Minibinder design against archaeal translation initiation factor IF-2 subunit alpha

The target is IF-2 subunit alpha from Thermoprotei, possibly one domain of it: MVLRRKKIPDVGDLVVATVMKIFDYGAYVKLDEYKDLEAYLPWSEITTRHFKDIREVLRENQKIVAKVIRVDRKKSPPAIDISSKRVRPEEQRNKIIEWKRLQKAHNILELLAQKTGKSIEEIYNEVGWKLEDKYMEIMRGLEEIAMRGVEAALEAGIRKDLAEPLFEIVKKHVEIKKVSITGILSLKTASPDGINRIKEILSTIYQTAIEQLKNEGGKVSIYSVGAPRYRIELEGYEYKTLEKALSISLSKGQEKAMKLQVEFSFERK

The starting binder is: MITYEEVIELFERFKELMEEILRRASTPSPELKEDFREVFDAVDIFFEKDLSNEELEELVEEFKRTIEKMERALRRQ

Structure prediction before any mutation:
């Protein structure tokens, strides 16, 4: 179903496997990420816990995360042994998330194959692995296209006649989680010209933040929540980017406030 | 909206509780064995299919019900 560029896993790789048959001494599995490739899960490698009946924790057709512990390439097909007990909890969690994201990416690529009349293998060559090369993960590449449009696909080297229909599919099927940070500005002055000074300071903060976020699709909002307090909200896709933009904007705003003799403070919410 | 992380956390909690129940008892009750089977079936569906948010919500509720039963069983011991 999903395709890997690599045809055989290496020792130490994490894999998703489907239990095909349970025997007294282990289980025979299919490697779901590798076409026509099977592996053996020895009884001693299933779990660290003691069980009287292995069928209480392992069933036919069950999917598991396992680590490749042996590959004998001298056989055809290669002989592969796996272990589920050697998978650390964080490794299992990360592999499951990777697997789910790969399934979603695959379904989007299948839709593209159908829409363009191309084979799924051709779409992996022309789109999927180009996204993987550029963005490190196919699904991450699809998310970049959702955020930045066709340009993100072109930057990966995808042909325009594939990039445009891909963007249309991605728009419908990829939901991007946005993140935000919020704070309260306090700008106080006794000056008769105080309103104009405050407007100038807020404009400086706003314009700086917009410039820092414009290439990454971020949004900036500044509004009064009752003088002398003003709420600033930054919205985007990564906290690190938002925090950098906020820091630079506050620095510029504080400099302006000093020049205009306006009391400046900031509280992160 | 249910995240994949939330589903994984519930499965991890289930495994912790199952391990404790099996450590305390060599043979769980037939009802509890069926509950274990139902959770494993739900995990198989989660792995197999690209579930909608509504389907993930249903899965999570089923996990939570079984976890509650297991927690009650441990308290009675």
């Amino acid at each position: 179903m999903v395709l890997r560029r690599k045809k055989i896993p290496d020792v130490g790789d994490l894999v998703v496997a489907t239990v095909m048959k349970i025997f007294d001494y282990g289980a025979y599995v299919k490697l779901d990420e590798y076409k026509d490739l099977e592996a053996y899960l020895p009884w001693s490698e299933i779990t660290t816990r003691h069980f009287k009946d292995i069928r209480e924790v392992l069933r036919e057709n069950q999917k598991i995360v396992a680590k490749v512990i042996r590959v004998d390439r001298k056989k055809s097909p290669p002989a592969i042994d796996i272990s589920s007990k050697r998978v650390r909890p964080e490794e299992q969690r990360n592999k499951i998330i990777e697997w789910k994201r790969l399934q979603k990416a695959h379904n989007i690529l299948e839709l593209l194959a159908q829409k363009t009349g191309k084979s799924i293998e051709e779409i992996y060559n022309e789109v999927g692995w180009k996204l993987e090369d550029k963005y490190m993960e196919i699904m991450r590449g699809l998310e970049e296209i959702a955020m930045r449009g066709v340009e993100a696909a072109l930057e990966a080297g995808i042909r325009k006649d594939l990039a445009e229909p891909l963007f249309e599919i991605v728009k419908k099927h990829v939901e991007i989680k946005k993140v935000s940070i919020t704070g309260i500005l306090s700008l106080k002055t006794a000056s008769p010209d105080g309103i104009n000074r405050i407007k100038e300071i807020l404009s400086t903060i706003y314009q700086t933040a917009i410039e820092q976020l414009k290439n990454e699709g971020g949004k900036v909002s500044i509004y009064s929540v009752g003088a002398p307090r003003y709420r600033i909200e930054l919205e985007g896709y990564e906290y690190k980017t938002l925090e950098k933009a906020l820091s630079i904007s506050l620095s510029k705003g504080q400099e302006k406030a000093m020049k205009l003799q306006v009391e400046f403070s900031f509280e992160r919410k | 909206m249910i995240t994949y992380e939330e589903v994984i956390e519930l499965f991890e909690r289930f495994k912790e509780l199952m391990e404790e129940i099996l450590r305390r008892a060599s043979t769980p009750s037939p009802e509890l064995k069926e509950d274990f089977r139902e959770v494993f079936d739900a995990v198989d569906i989660f792995f197999e299919k690209d579930l909608s948010n509504e389907e993930l919500e249903e899965l999570v509720e089923e996990f939570k019900r079984t976890i509650e039963k297991m927690e009650r069983a441990l308290r009675r011991q």

All structures here are computed, so every effect on binding is a prediction rather than a measurement.

The first step gives the binder tyrosine in place of Phe40, isoleucine in place of Phe46 and serine in place of Glu48. Predicted binding is sharply reduced. In the starting design, these second-helix residues respectively graze target Arg59, rest against target Lys100 and lie along target Lys63. The variant has no reliable placement on the target, so the loss cannot be traced to one replacement.

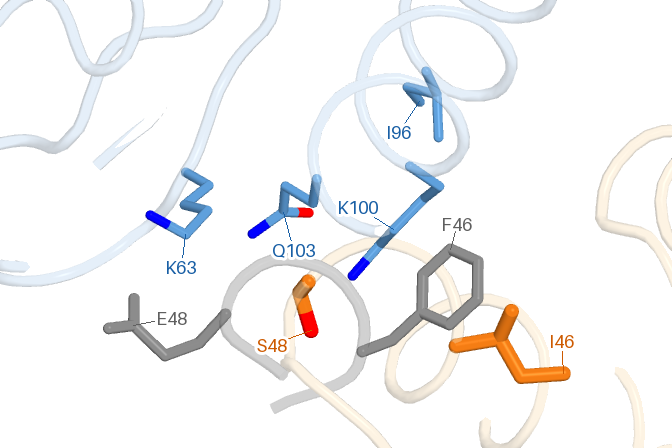
Isoleucine in place of Phe46 and serine in place of Glu48 near target Lys63, Ile96, Lys100 and Gln103, with old side chains gray, new ones orange and target residues blue. Only one of the repeated predictions is pictured each time, with dashes for its possible hydrogen bonds; the discussion ignores those that don't recur across predictions.

Valine in place of Ile8, in the first helix, is predicted to strengthen binding, and this variant becomes the parent sequence. Isoleucine touches target Arg93, Ile96 and Ile97, while valine keeps only the first two. However, binder Glu12 now packs against target Arg93, and binder Phe47 reaches target Val65. One carbon less may let the helices settle better on this hydrophobic patch.

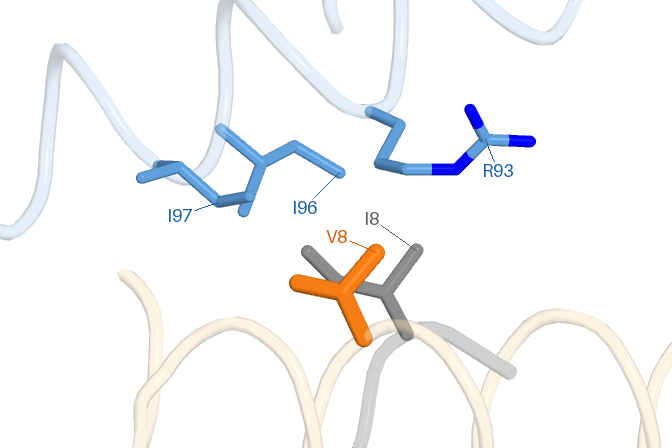
Valine in place of Ile8, with target Arg93, Ile96 and Ile97.

With glutamate in place of Asp44, methionine in place of Lys49 and asparagine in place of Asp50, the binder ranks far lower. In the parent sequence, Asp44 forms a salt bridge with target Arg59. In the loop after the second helix, Lys49 hydrogen-bonds through backbone to target Lys100, and Asp50 lies against target Lys104 and hydrogen-bonds to target Asn107. Lengthening one acid and neutralizing another could upset this polar arrangement, but the model is too uncertain to tell.

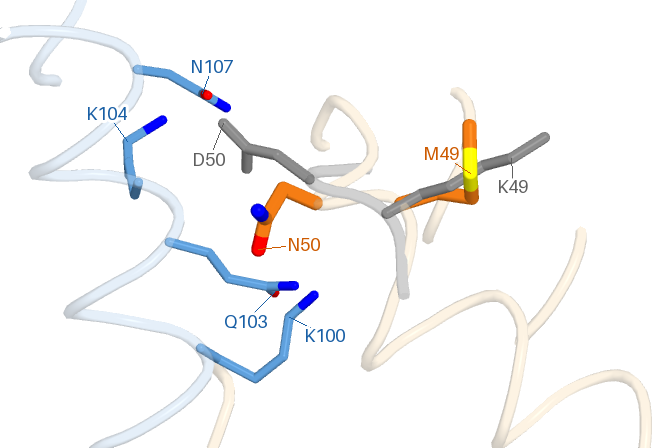
Asparagine in place of Asp50 and methionine in place of Lys49, laid onto the parent's pose near target Lys100, Gln103, Lys104 and Asn107.

The next step combines leucine in place of Glu5, isoleucine in place of Glu12 and glutamine in place of Phe47. It is predicted to be severely damaging. No dependable pose emerges. Glu5 normally touches target Ile97, Glu12 pairs with target Arg93, and Phe47 sits among target Val16, Lys63, Val65, Ile96 and Trp99. A polar amide in that largely nonpolar site is a plausible cause, though it is not tested alone.

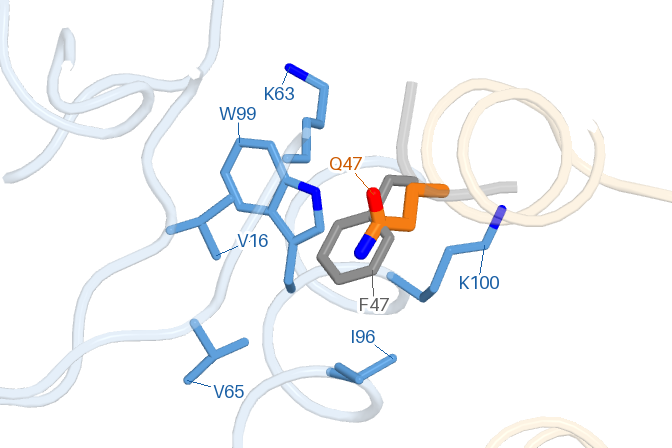
Glutamine in place of Phe47, with target Val16, Lys63, Val65, Ile96, Trp99 and Lys100.

Leucine in place of Phe46, together with asparagine in place of Asp50, greatly weakens predicted binding. The model cannot dock this variant with confidence. Leucine lacks the flat ring that lies against target Lys100, and asparagine lacks a negative charge beside target Lys104. Both positions were also changed in earlier losing steps, so either could be responsible.

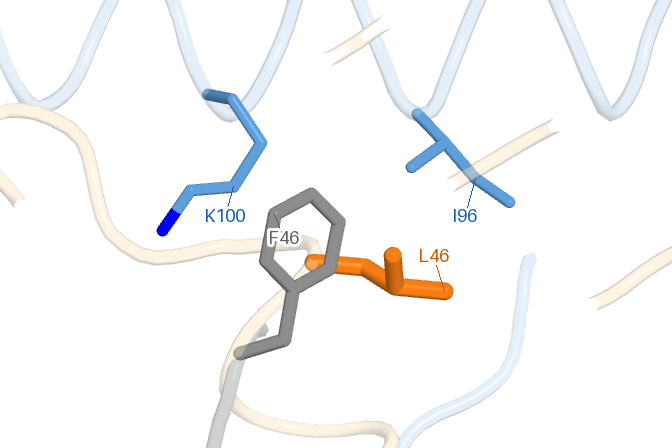
Leucine in place of Phe46, laid onto the parent's pose beside target Ile96 and Lys100.

Aspartate in place of Arg23 and glycine in place of Phe40 improve predicted binding, and both enter the parent sequence. Arg23 has no stable partner, whereas aspartate comes just within reach of target Arg49, whose charge complements it. Gly40 makes a backbone hydrogen bond with target Arg59, which the phenylalanine only brushed. Binder Asp44 also gains a bond to the backbone of target Lys63, although Glu12 and Glu48 lose some packing. Removing the ring may allow a closer approach, but the two replacements share the credit.

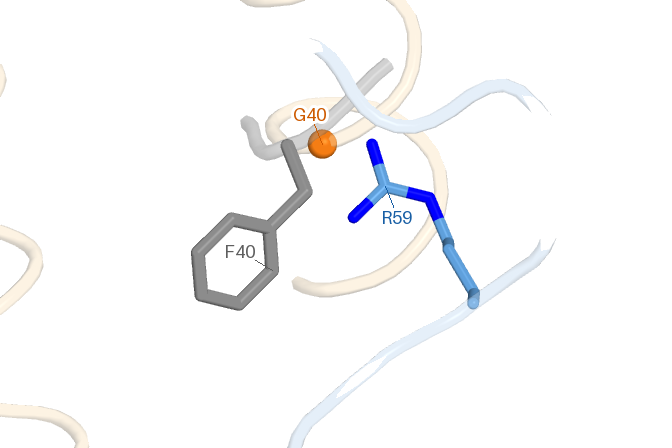
Glycine in place of Phe40, with target Arg59.

A variant with valine in place of Glu5 and aspartate in place of Phe46 ranks far below the parent sequence. Its position on the target is unresolved. The original residues pack against target Ile97 and Lys100, respectively. Aspartate might seem a good partner for lysine, but the ring probably serves to cover the lysine's hydrocarbon stem, which a short acid does poorly. Valine, a weak helix former, may add to the cost.

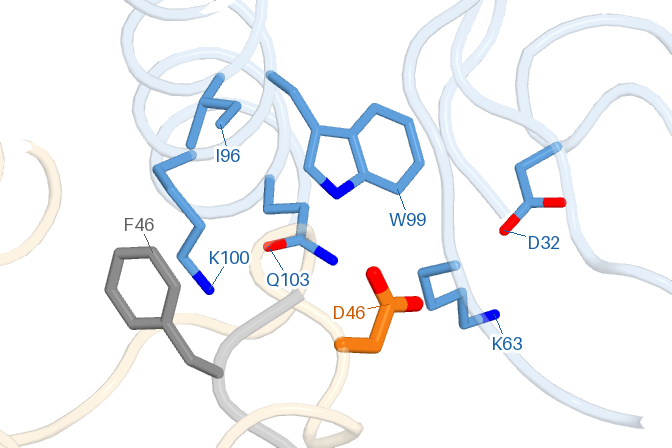
Aspartate in place of Phe46, laid onto the parent's pose near target Asp32, Lys63, Ile96, Trp99, Lys100 and Gln103.

Next come histidine in place of Glu5, arginine in place of Lys15 and glutamate in place of Asp44. Predicted binding is strongly reduced. His5 still touches target Ile97, and position 15 merely shifts a faint contact from target Gln92 to Pro89. Glu44 keeps the bond to the target Lys63 backbone and meets target Gln62, but gives up the salt bridge with target Arg59. Binder Tyr4 also leaves target Arg101. New salt bridges from binder Glu19 and Asp41 to target Arg49 and Arg59 do not compensate, which hints that the shorter acid at 44 matters.

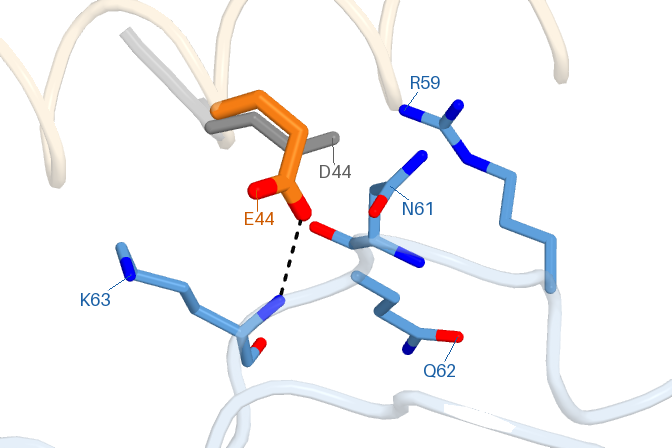
Glutamate in place of Asp44, with target Arg59, Asn61, Gln62 and Lys63.

Serine in place of Met1 and isoleucine in place of Phe47 are predicted to be advantageous, and both are carried forward. Ser1 hydrogen-bonds to target Glu175, which methionine hardly reached. Ile47 retains packing on target Lys63 and the backbone bonds with target Trp99 and Gln103, while giving up the ring's contacts with target Val16 and Val65. Nearby, binder Glu48 and Asp50 gain packing on target Lys63 and Asn107. A smaller hydrophobic residue may seat the helix end better, though the serine could also contribute.

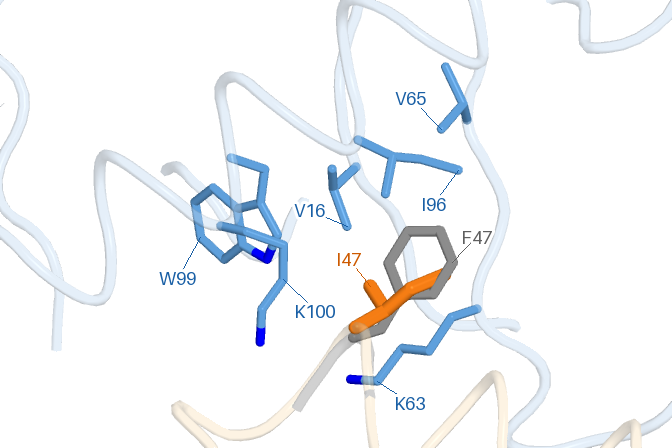
Isoleucine in place of Phe47, with target Val16, Lys63, Val65, Ile96, Trp99 and Lys100.

The following step brings valine in place of Leu22, glutamate in place of Asp41 and tryptophan in place of Phe46. The variant ranks lower. Position 22 stays clear of the target, and position 41 still only skims target Arg59. Trp46 keeps its hold on target Lys100 and adds target Ile96, and binder Lys15 gains a bond to target Gln92, while Asp50 loses packing on target Asn107. The larger ring may nudge the neighboring loop, but the contacts offer no clear explanation.

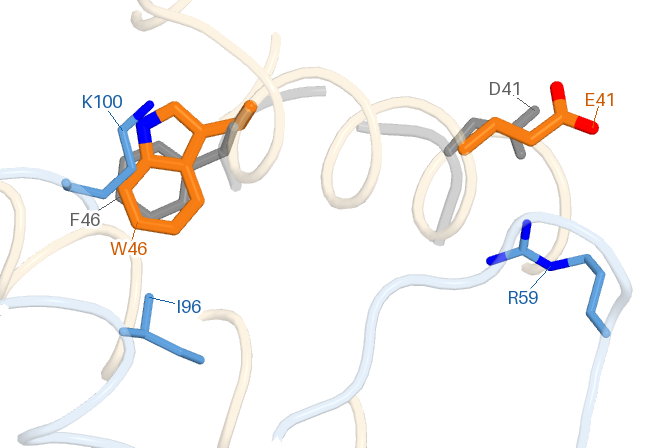
Tryptophan in place of Phe46 and glutamate in place of Asp41, with target Arg59, Ile96 and Lys100.

Aspartate in place of Glu9, leucine in place of Glu12 and glutamate in place of Asp41 together strengthen predicted binding, giving a new parent sequence. Previously, both Glu9 and Glu12 formed salt bridges with target Arg93. Now Asp9 supplies the charge while Leu12 packs against the arginine, an arrangement that plausibly suits its charged tip and nonpolar stem. Binder Val8, Phe11 and Lys15 gain contacts with target Ile97, Ile96 and Gln92, respectively, though Asp50 loses packing on target Asn107. Glu41 remains at the margin.

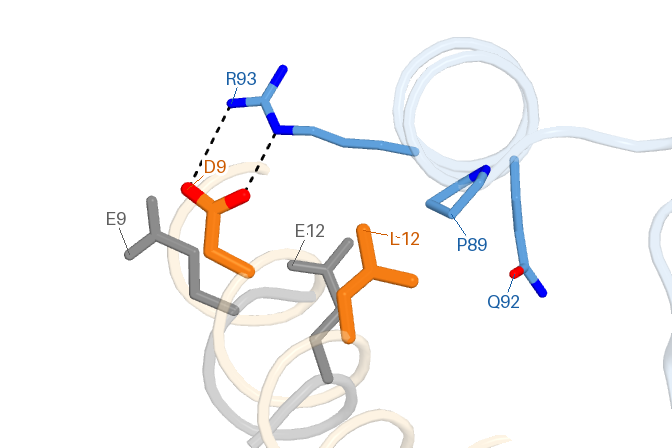
Leucine in place of Glu12 and aspartate in place of Glu9, with target Pro89, Gln92 and Arg93.

With glutamine in place of Lys15 and valine in place of Leu22, predicted binding is essentially unchanged, and the parent sequence is retained. The hydrogen bond from position 15 to target Gln92 fades to a slight touch, while Val22 packs more firmly on target Arg49 than leucine does. These edge contacts either matter little or offset each other.

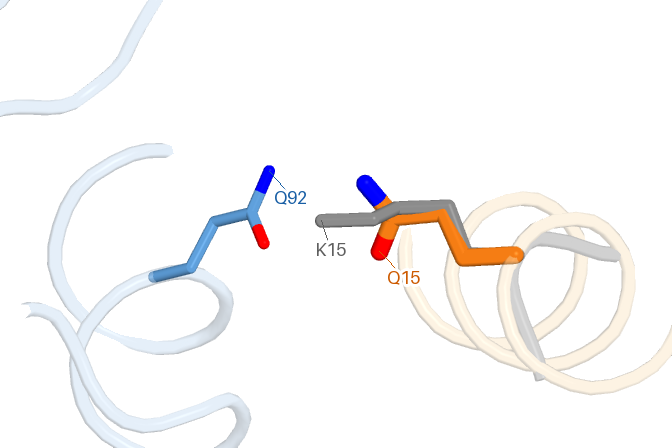
Glutamine in place of Lys15, with target Gln92.

Phenylalanine in place of Met18 and isoleucine in place of Asp50 are predicted to weaken binding greatly. No trustworthy complex results. Met18 has no lasting target contact, so a ring there might disturb the binder's own packing. Isoleucine cannot reproduce the aspartate side chain's hydrogen bonding beside target Asn107. Every variant lacking Asp50 has fared badly, although always with other replacements present.

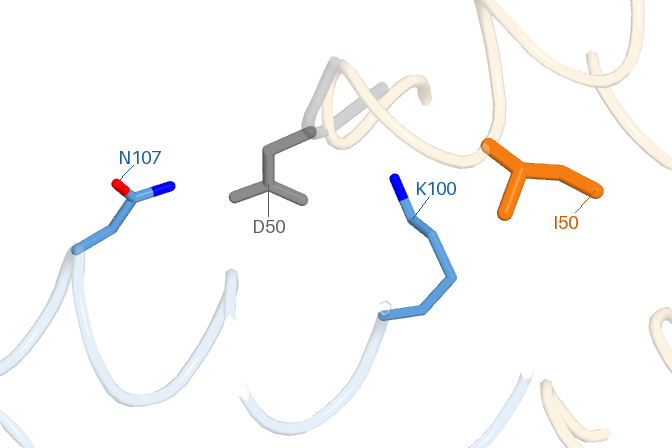
Isoleucine in place of Asp50, laid onto the parent's pose near target Lys100 and Asn107.

Another step introduces glutamine in place of Asp9, tryptophan in place of Leu12 and glutamate in place of Ile47. Predicted binding falls steeply. Without a convincing pose, the reasons can only be inferred. Gln9 cannot form the salt bridge with target Arg93, and Trp12 may crowd that arginine. Glu47 puts a charge where isoleucine packs against target Lys63 and Ile96, echoing the earlier polar glutamine at this position.

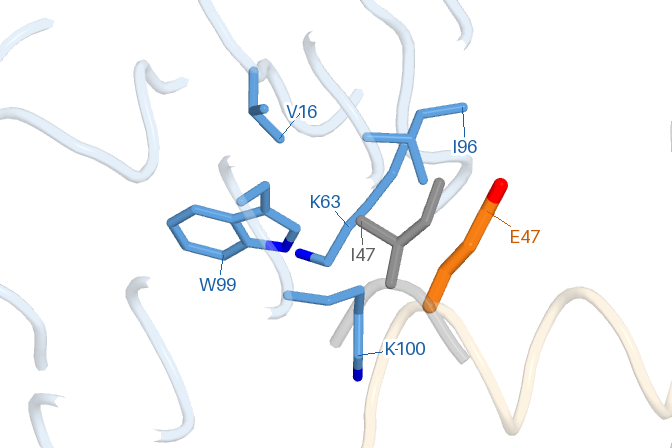
Glutamate in place of Ile47, with target Val16, Lys63, Ile96, Trp99 and Lys100.

With proline in place of Asp9 and glutamate in place of Leu12, the design ranks much lower. Pro9 loses the salt bridge with target Arg93, and Glu12 only grazes target Pro89 and Arg93 instead of resuming its former ion pair. Binder Ile47 also slips off target Ile96. Since glutamate at 12 was compatible with earlier parent sequences, the likelier cause is proline, which removes a charge and can distort the first helix.

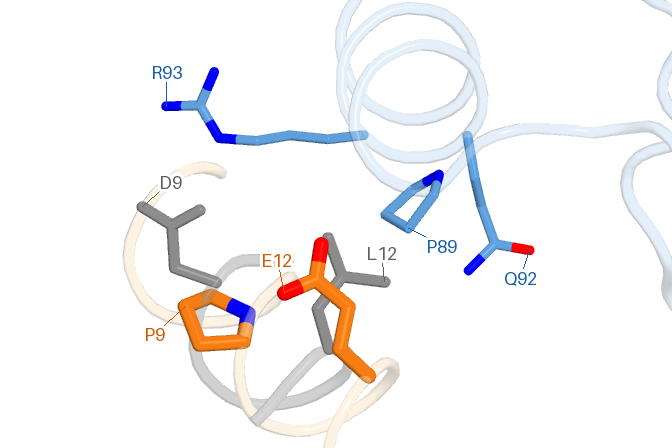
Glutamate in place of Leu12 and proline in place of Asp9, with target Pro89, Gln92 and Arg93.

The best design carries Ser1, Val8, Asp9, Leu12, Asp23, Gly40, Glu41 and Ile47, and ranks far above the start, with a confidently modeled interface. Its sequence is: SITYEEVVDLFLRFKELMEEILDRASTPSPELKEDFREVGEAVDIFIEKDLSNEELEELVEEFKRTIEKMERALRRQ

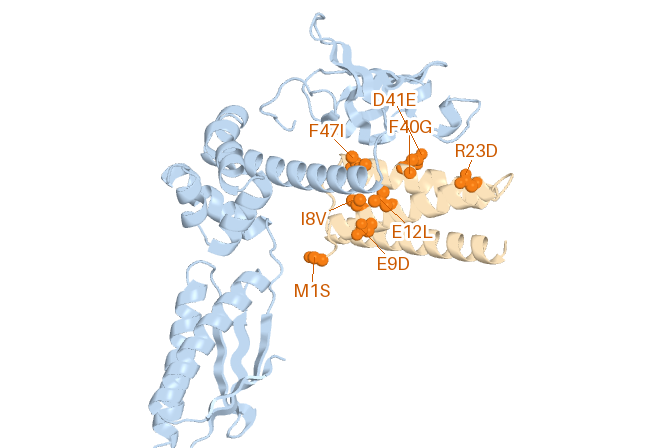
The final complex, with the target pale blue, the binder pale orange and side chains that differ from the start as orange spheres.

For this target, the predictions favor a first helix that covers target Ile96, Ile97 and Lys100 using binder Tyr4, Glu5, a compact Val8 and Phe11, and that meets target Arg93 with an acid at 9 and leucine at 12. On the second helix, they favor glycine at 40 and aspartate at 44 facing target Arg59, phenylalanine at 46 against target Lys100, and a medium-sized hydrophobic residue at 47 between target Lys63 and Ile96. Binder residues 46 to 49 provide backbone hydrogen bonds with target Trp99, Lys100 and Gln103, and Asp50 bonds to target Asn107. Positions 15 and 22 appear more forgiving. The predictions disfavor polar residues at 47, a longer acid at 44, proline at 9, and replacing Glu5, Phe46 or Asp50. Apart from valine at 8, all these preferences come from combined replacements and are correspondingly tentative.